Fitting a minibinder to a bacterial four helix bundle protein

A site that mixes hydrocarbon with charge asks two things of a binder: to cover the nonpolar surface, and to leave the nearby polar groups with water or a suitable partner. The target here, a bacterial four helix bundle protein, posed this problem with leucines and isoleucines lying among glutamates and lysines.

The target sequence: MEKTLKLGDKEYRLHSSLFTIIDYRNVFSTELFSDIKKLEKTKIKKESDLSTAIDTIFRIIYILQRPFNKQSYNDFLMSLDFSILSNHSELENLTNTIGEMLGTFQKGDSPKHPSKSK

The starting minibinder, of 86 residues: DNNPAVIFYKAKFKINLVILYIGIGRFLGNAELVRKYEKSLRDRGRKFRKFLKEELGYTDEEIKEVMKDFEEDALEVIEEFEKEQQ

All structures and binding effects described here were computed predictions, not measurements. In the starting model, binder helix 1 laid F13, L17, L20, Y21, I24 and F27 against the target. Helix 2 met target H88 and E92, and helix 3 offered acidic side chains to target K43 and K45. Each mutant carried swaps in the binder and was made from, and compared with, the incumbent, the best design up to that point.

Versus the incumbent, the N3→D mutant was predicted to be about as good a binder. Neither side chain at this loop position made steady contact with the target, so the new charge had no evident partner. The starting design remained the incumbent.

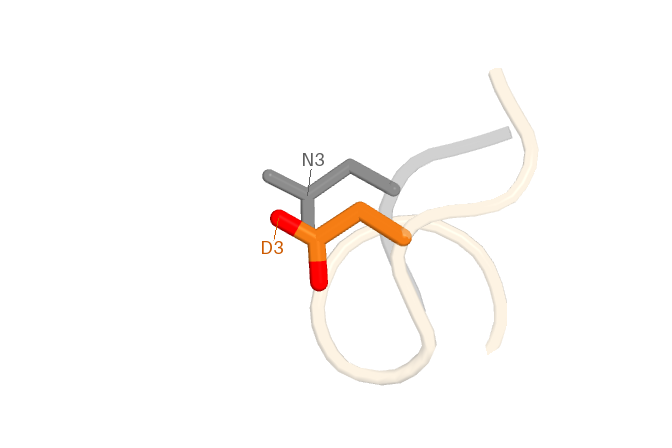
The N3→D swap, old side chain in gray and new in orange, with no target residue (blue in other close-ups) near enough to draw. In every panel, a dashed line is a polar contact in that particular model; a bond that most other predictions lack is treated as absent in the text.

With L17→F and Y21→R together in helix 1, the modelled binder held the target far less firmly. The phenylalanine kept leucine's contacts with target L39 and T95 but lost I98. The arginine, like tyrosine, lay against target L91 and hydrogen bonded to T95, and it also reached E92. Binder K14 lost contact with target T95 and N96. Placing a charge in largely nonpolar surroundings may have been costly, but the paired swaps left the blame unassigned. Both were dropped.

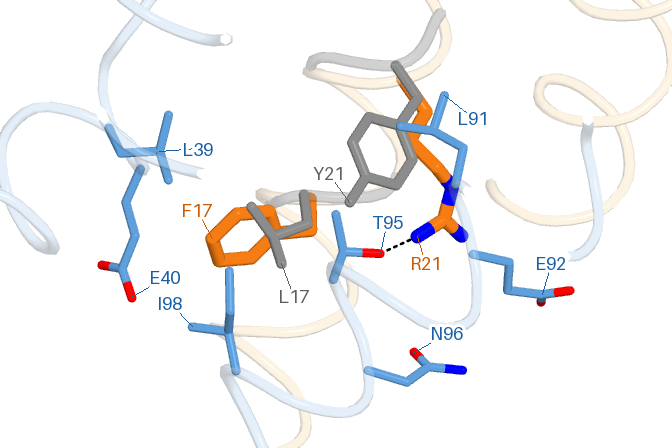
L17→F and Y21→R among target L39, L91, E92, T95 and I98.

Due to K10→A, the predicted interaction was reinforced. This helix 1 lysine had rested on target E100 and G103 and formed a salt bridge with E100. Alanine only grazed G99, E100 and G103, while binder V6 gained contact with G103. Glycines let a neighbouring helix approach closely, so a small, helix-favouring residue may have been worth more here than an exposed salt bridge. This mutant became the incumbent.

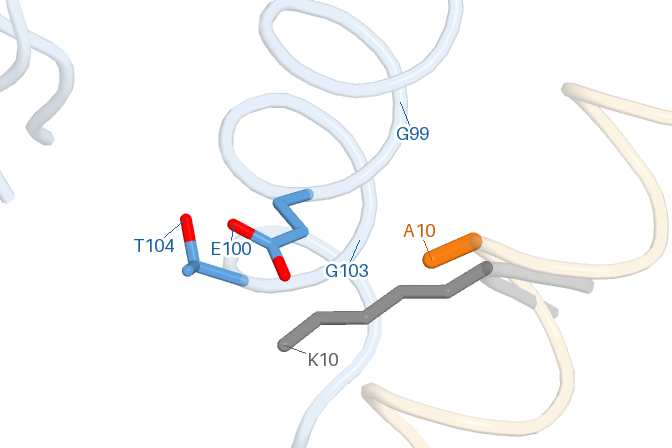
K10→A opposite target G99, E100, G103 and T104.

Under Y21→T, the computed interaction was essentially unaffected. Threonine gave up tyrosine's hydrogen bond to target T95 and scarcely reached L91, while binder Y37 gained a hydrogen bond to the backbone of target E92. That gain may have offset the losses. Tyrosine stayed.

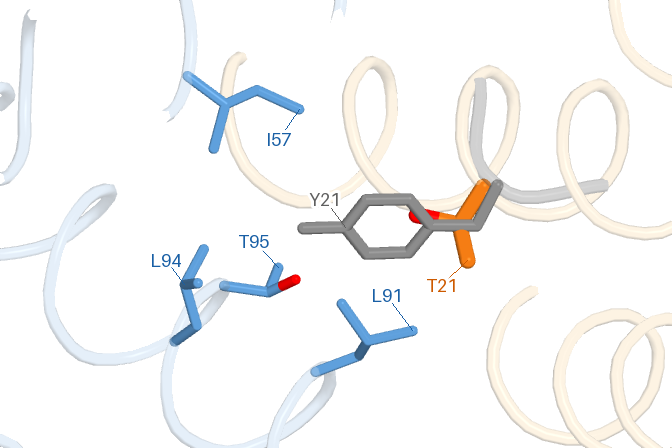
Y21→T with target I57, L91, L94 and T95.

In silico, E62→H left affinity about where it was. The helix 3 glutamate had no steady partner on the target, and histidine merely brushed target P114, probably too little contact to matter. The swap was not kept.

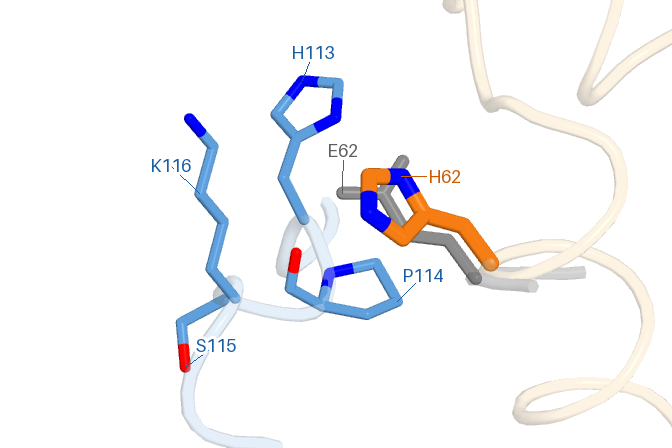
E62→H near target H113, P114, S115 and K116.

With Y37→F, the binder was expected to bind far more tightly. The helix 2 ring still lay against target H88 and L91 and now met E92 as well. Target H88 also gained contact with binder L33 and a hydrogen bond from binder S40. Tyrosine had made no hydrogen bond to the target in the incumbent, and burying an unpaired hydroxyl is costly, so its removal plausibly let the helix settle better. The new incumbent carried A10 and F37.

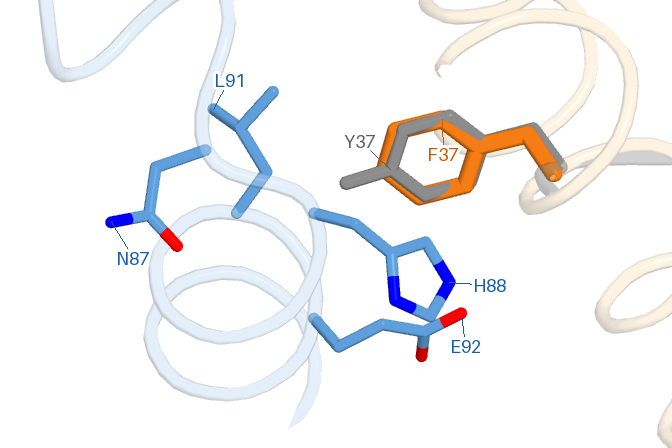
Y37→F beside target N87, H88, L91 and E92.

Versus this incumbent, the E76→D mutant was predicted to bind about equally well. Shortening the helix 3 side chain broke its salt bridges to target K43 and K45. Exposed ion pairs compete with water, which may be why they were not missed. Glutamate was retained.

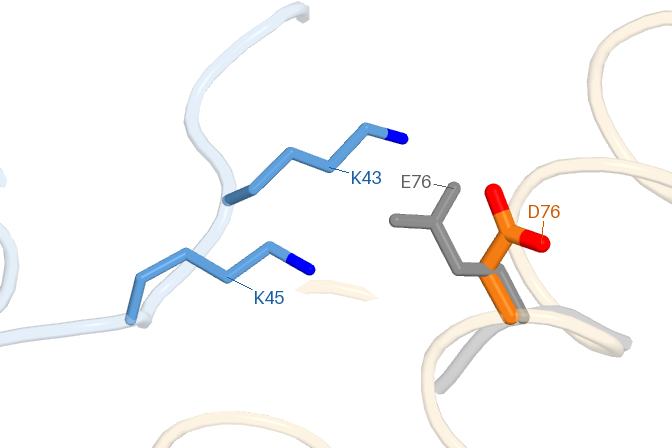
E76→D with target K43 and K45.

With V18→D, the binder held the target less firmly in the model. The helix 1 valine had only skimmed target E92, and aspartate put a second negative charge beside it. Binder F37 lost its contact with E92, and binder R26 its hydrogen bond to the backbone of target I44. Repulsion was a likely cause, and valine stayed.

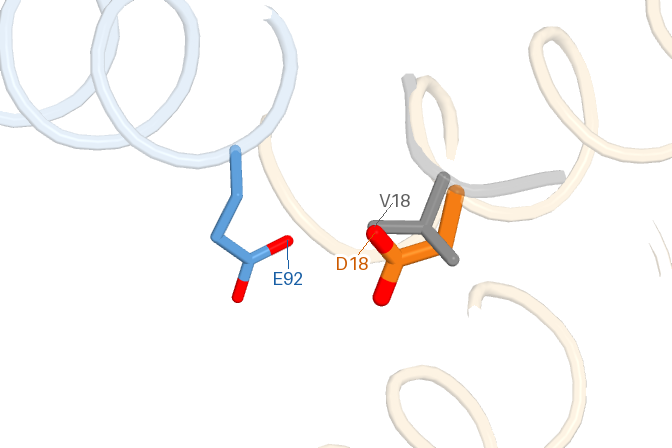
V18→D next to target E92.

Due to Y21→S, the predicted interaction was undermined. Serine lost both the packing against target L91 and the hydrogen bond to T95, and binder I24 slipped off target I44. Threonine had been tolerated without that hydrogen bond, though in an earlier incumbent, so the difference may lie in its extra methyl group and lingering touch on L91. The swap was discarded.

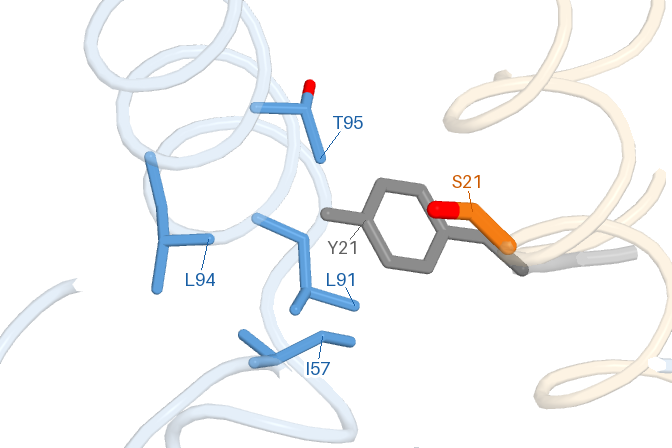
Y21→S with target I57, L91, L94 and T95.

Under R26→L, interaction with the target was computed to be disfavoured. The helix 1 arginine had donated a hydrogen bond to the backbone of I44, in a target loop. A leucine side chain cannot do this, and it found no lasting contact in exchange. The bond probably helped to secure this end of the helix, and arginine stayed.

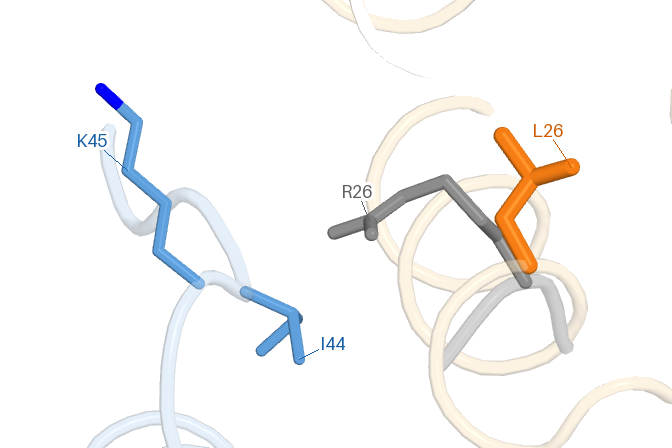
R26→L near target I44 and K45.

In silico, L17→F combined with Y21→W raised affinity for the target. Where leucine had touched target L39 and T95, phenylalanine met T95, I98 and L102. Tryptophan preserved the contact with target L91 and the hydrogen bond to T95 while extending to I57. Binder F13 shifted toward target G103, and binder N16 gained a hydrogen bond to target E40. The larger rings apparently filled the nonpolar surface better. L17→F had also appeared in the much poorer mutant with R21, which suggested that position 21 mattered, although the backgrounds differed and neither swap was tested alone. Both entered the incumbent.

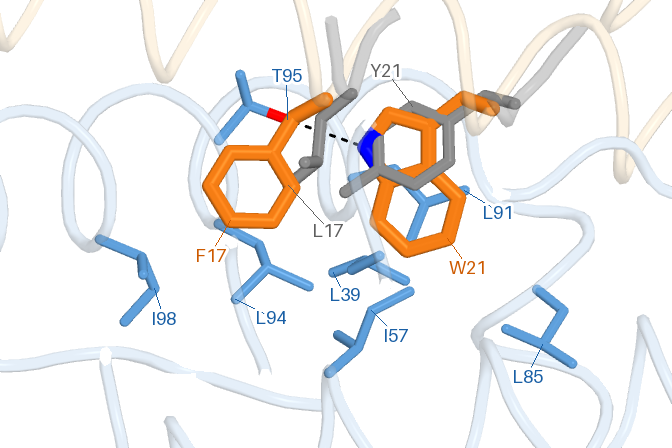
L17→F and Y21→W among target L39, I57, L91, T95 and I98.

With K36→R, the binder was expected to bind about as tightly as before. Both long, positive side chains leaned on target H88 from helix 2, so the chemistry hardly changed. Lysine remained.

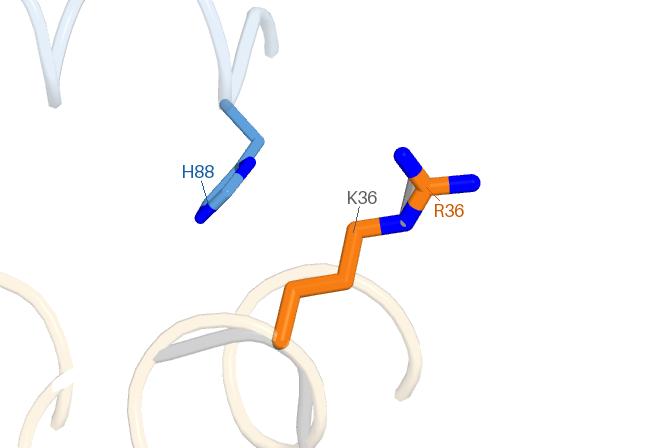
K36→R beside target H88.

Versus the incumbent, the mutant carrying F17→M and D73→Q was predicted to be the weaker binder. Methionine kept target T95 but exchanged I98 and L102 for L39 and I57. In helix 3, glutamine gave up aspartate's salt bridge to target K43, and the hydrogen bond from binder N16 to target E40 also disappeared. Losing the ring, the charge or both could have been responsible, and neither swap was kept.

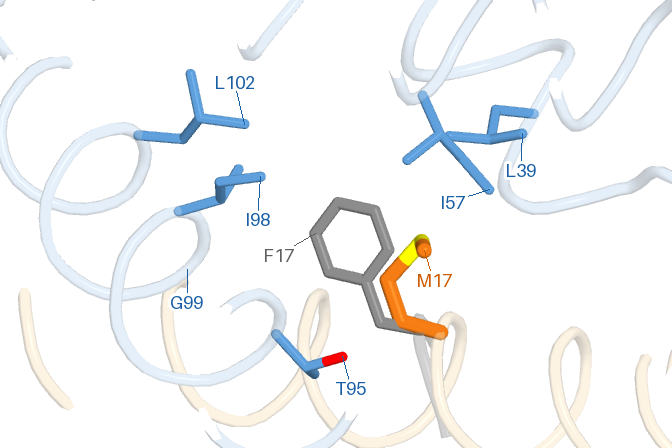
F17→M among target L39, I57, T95, I98 and L102.

With E80→Q, the modelled binder held the target about as firmly. The neutral amide lost the salt bridge from helix 3 to target K45, again suggesting that pairing with this lysine contributed little. The incumbent stood.

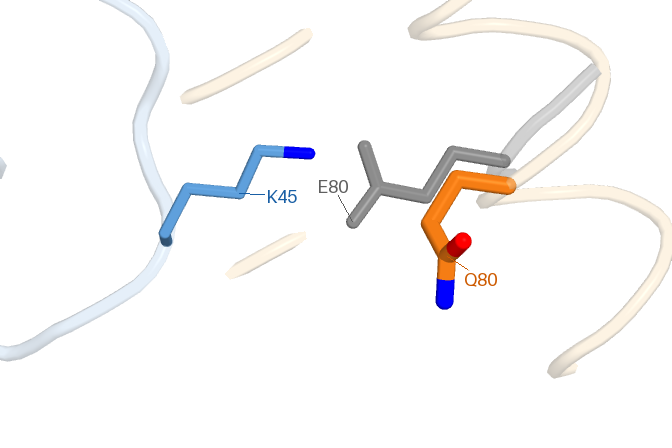
E80→Q near target K45.

The swaps R44→V and E76→D together left the predicted interaction largely undisturbed. In helix 2, valine lost arginine's salt bridge to target E92 and its hydrogen bond to N96, while aspartate at 76 this time kept the bridge to target K43. Contacts shifted along helix 1, with binder A5 gaining target Q106 and binder F13 losing target I36. The arginine's bonds were perhaps dispensable, or compensated elsewhere. The pair was not adopted.

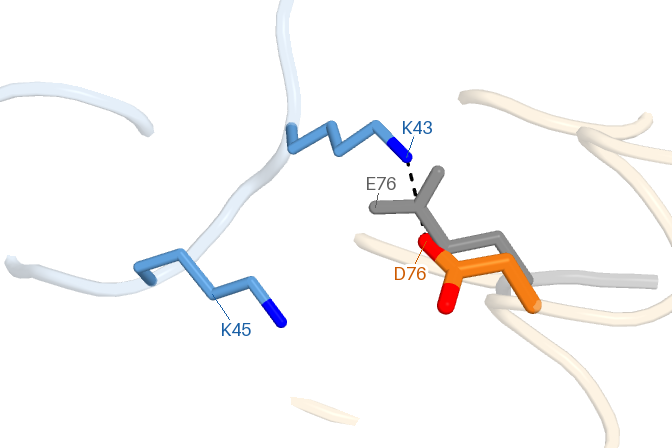
E76→D beside target K43 and K45.

Under A5→W, the computed interaction was about the same. The helix 1 alanine had touched target K107 and S110, whereas tryptophan touched S110 and P111, and binder N16 lost its hydrogen bond to target E40. Extra bulk against a possibly mobile loop seemed to buy nothing overall, and alanine stayed.

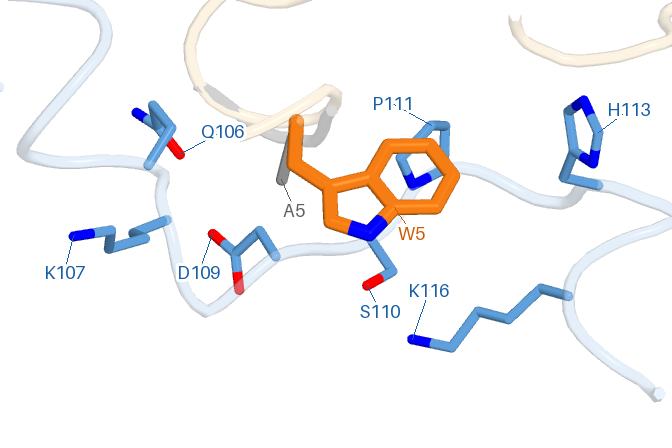
A5→W near target Q106, K107, D109, S110 and P111.

The best design overall carried K10→A, L17→F, Y21→W and Y37→F. It was predicted to bind far better than the start, and its interface was modelled with confidence.

Its sequence: DNNPAVIFYAAKFKINFVILWIGIGRFLGNAELVRKFEKSLRDRGRKFRKFLKEELGYTDEEIKEVMKDFEEDALEVIEEFEKEQQ

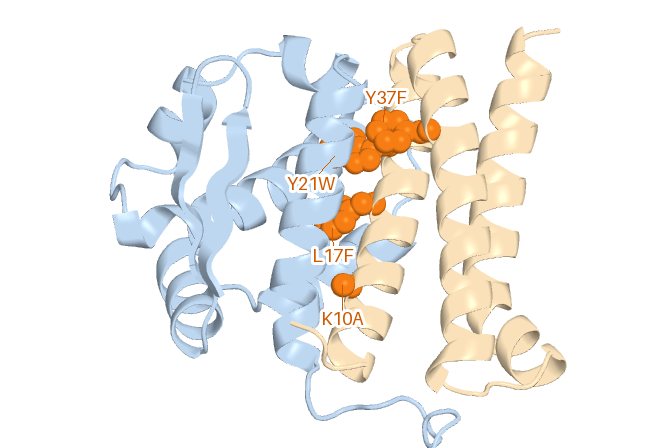
The whole final complex, target in pale blue and binder in pale orange, with side chains that differ from the start as orange spheres.

The predictions favoured a binder with a largely nonpolar centre. Binder F13, L20, I24 and F27 lined the interface, though none was varied. Large aromatics at binder 17 and 21 did best as a pair, covering target I57, L91, I98 and L102 while keeping a hydrogen bond to T95. Phenylalanine was strongly preferred to tyrosine at binder 37, against target H88, L91 and E92, and alanine to lysine at binder 10, opposite the target's glycines. At binder 26, the models favoured arginine, which could hydrogen bond to the backbone of target I44.

The predictions argued against an acid at binder 18 beside target E92, serine at 21 and leucine at 26, and against the combinations of F17 with R21 and M17 with Q73. Swaps at binder 3, 5, 36 and 62 made little difference, as did losing salt bridges from 76 and 80 or, within a double mutant, from 44. In these models, the target rewarded close nonpolar fit more than ion pairs around the rim.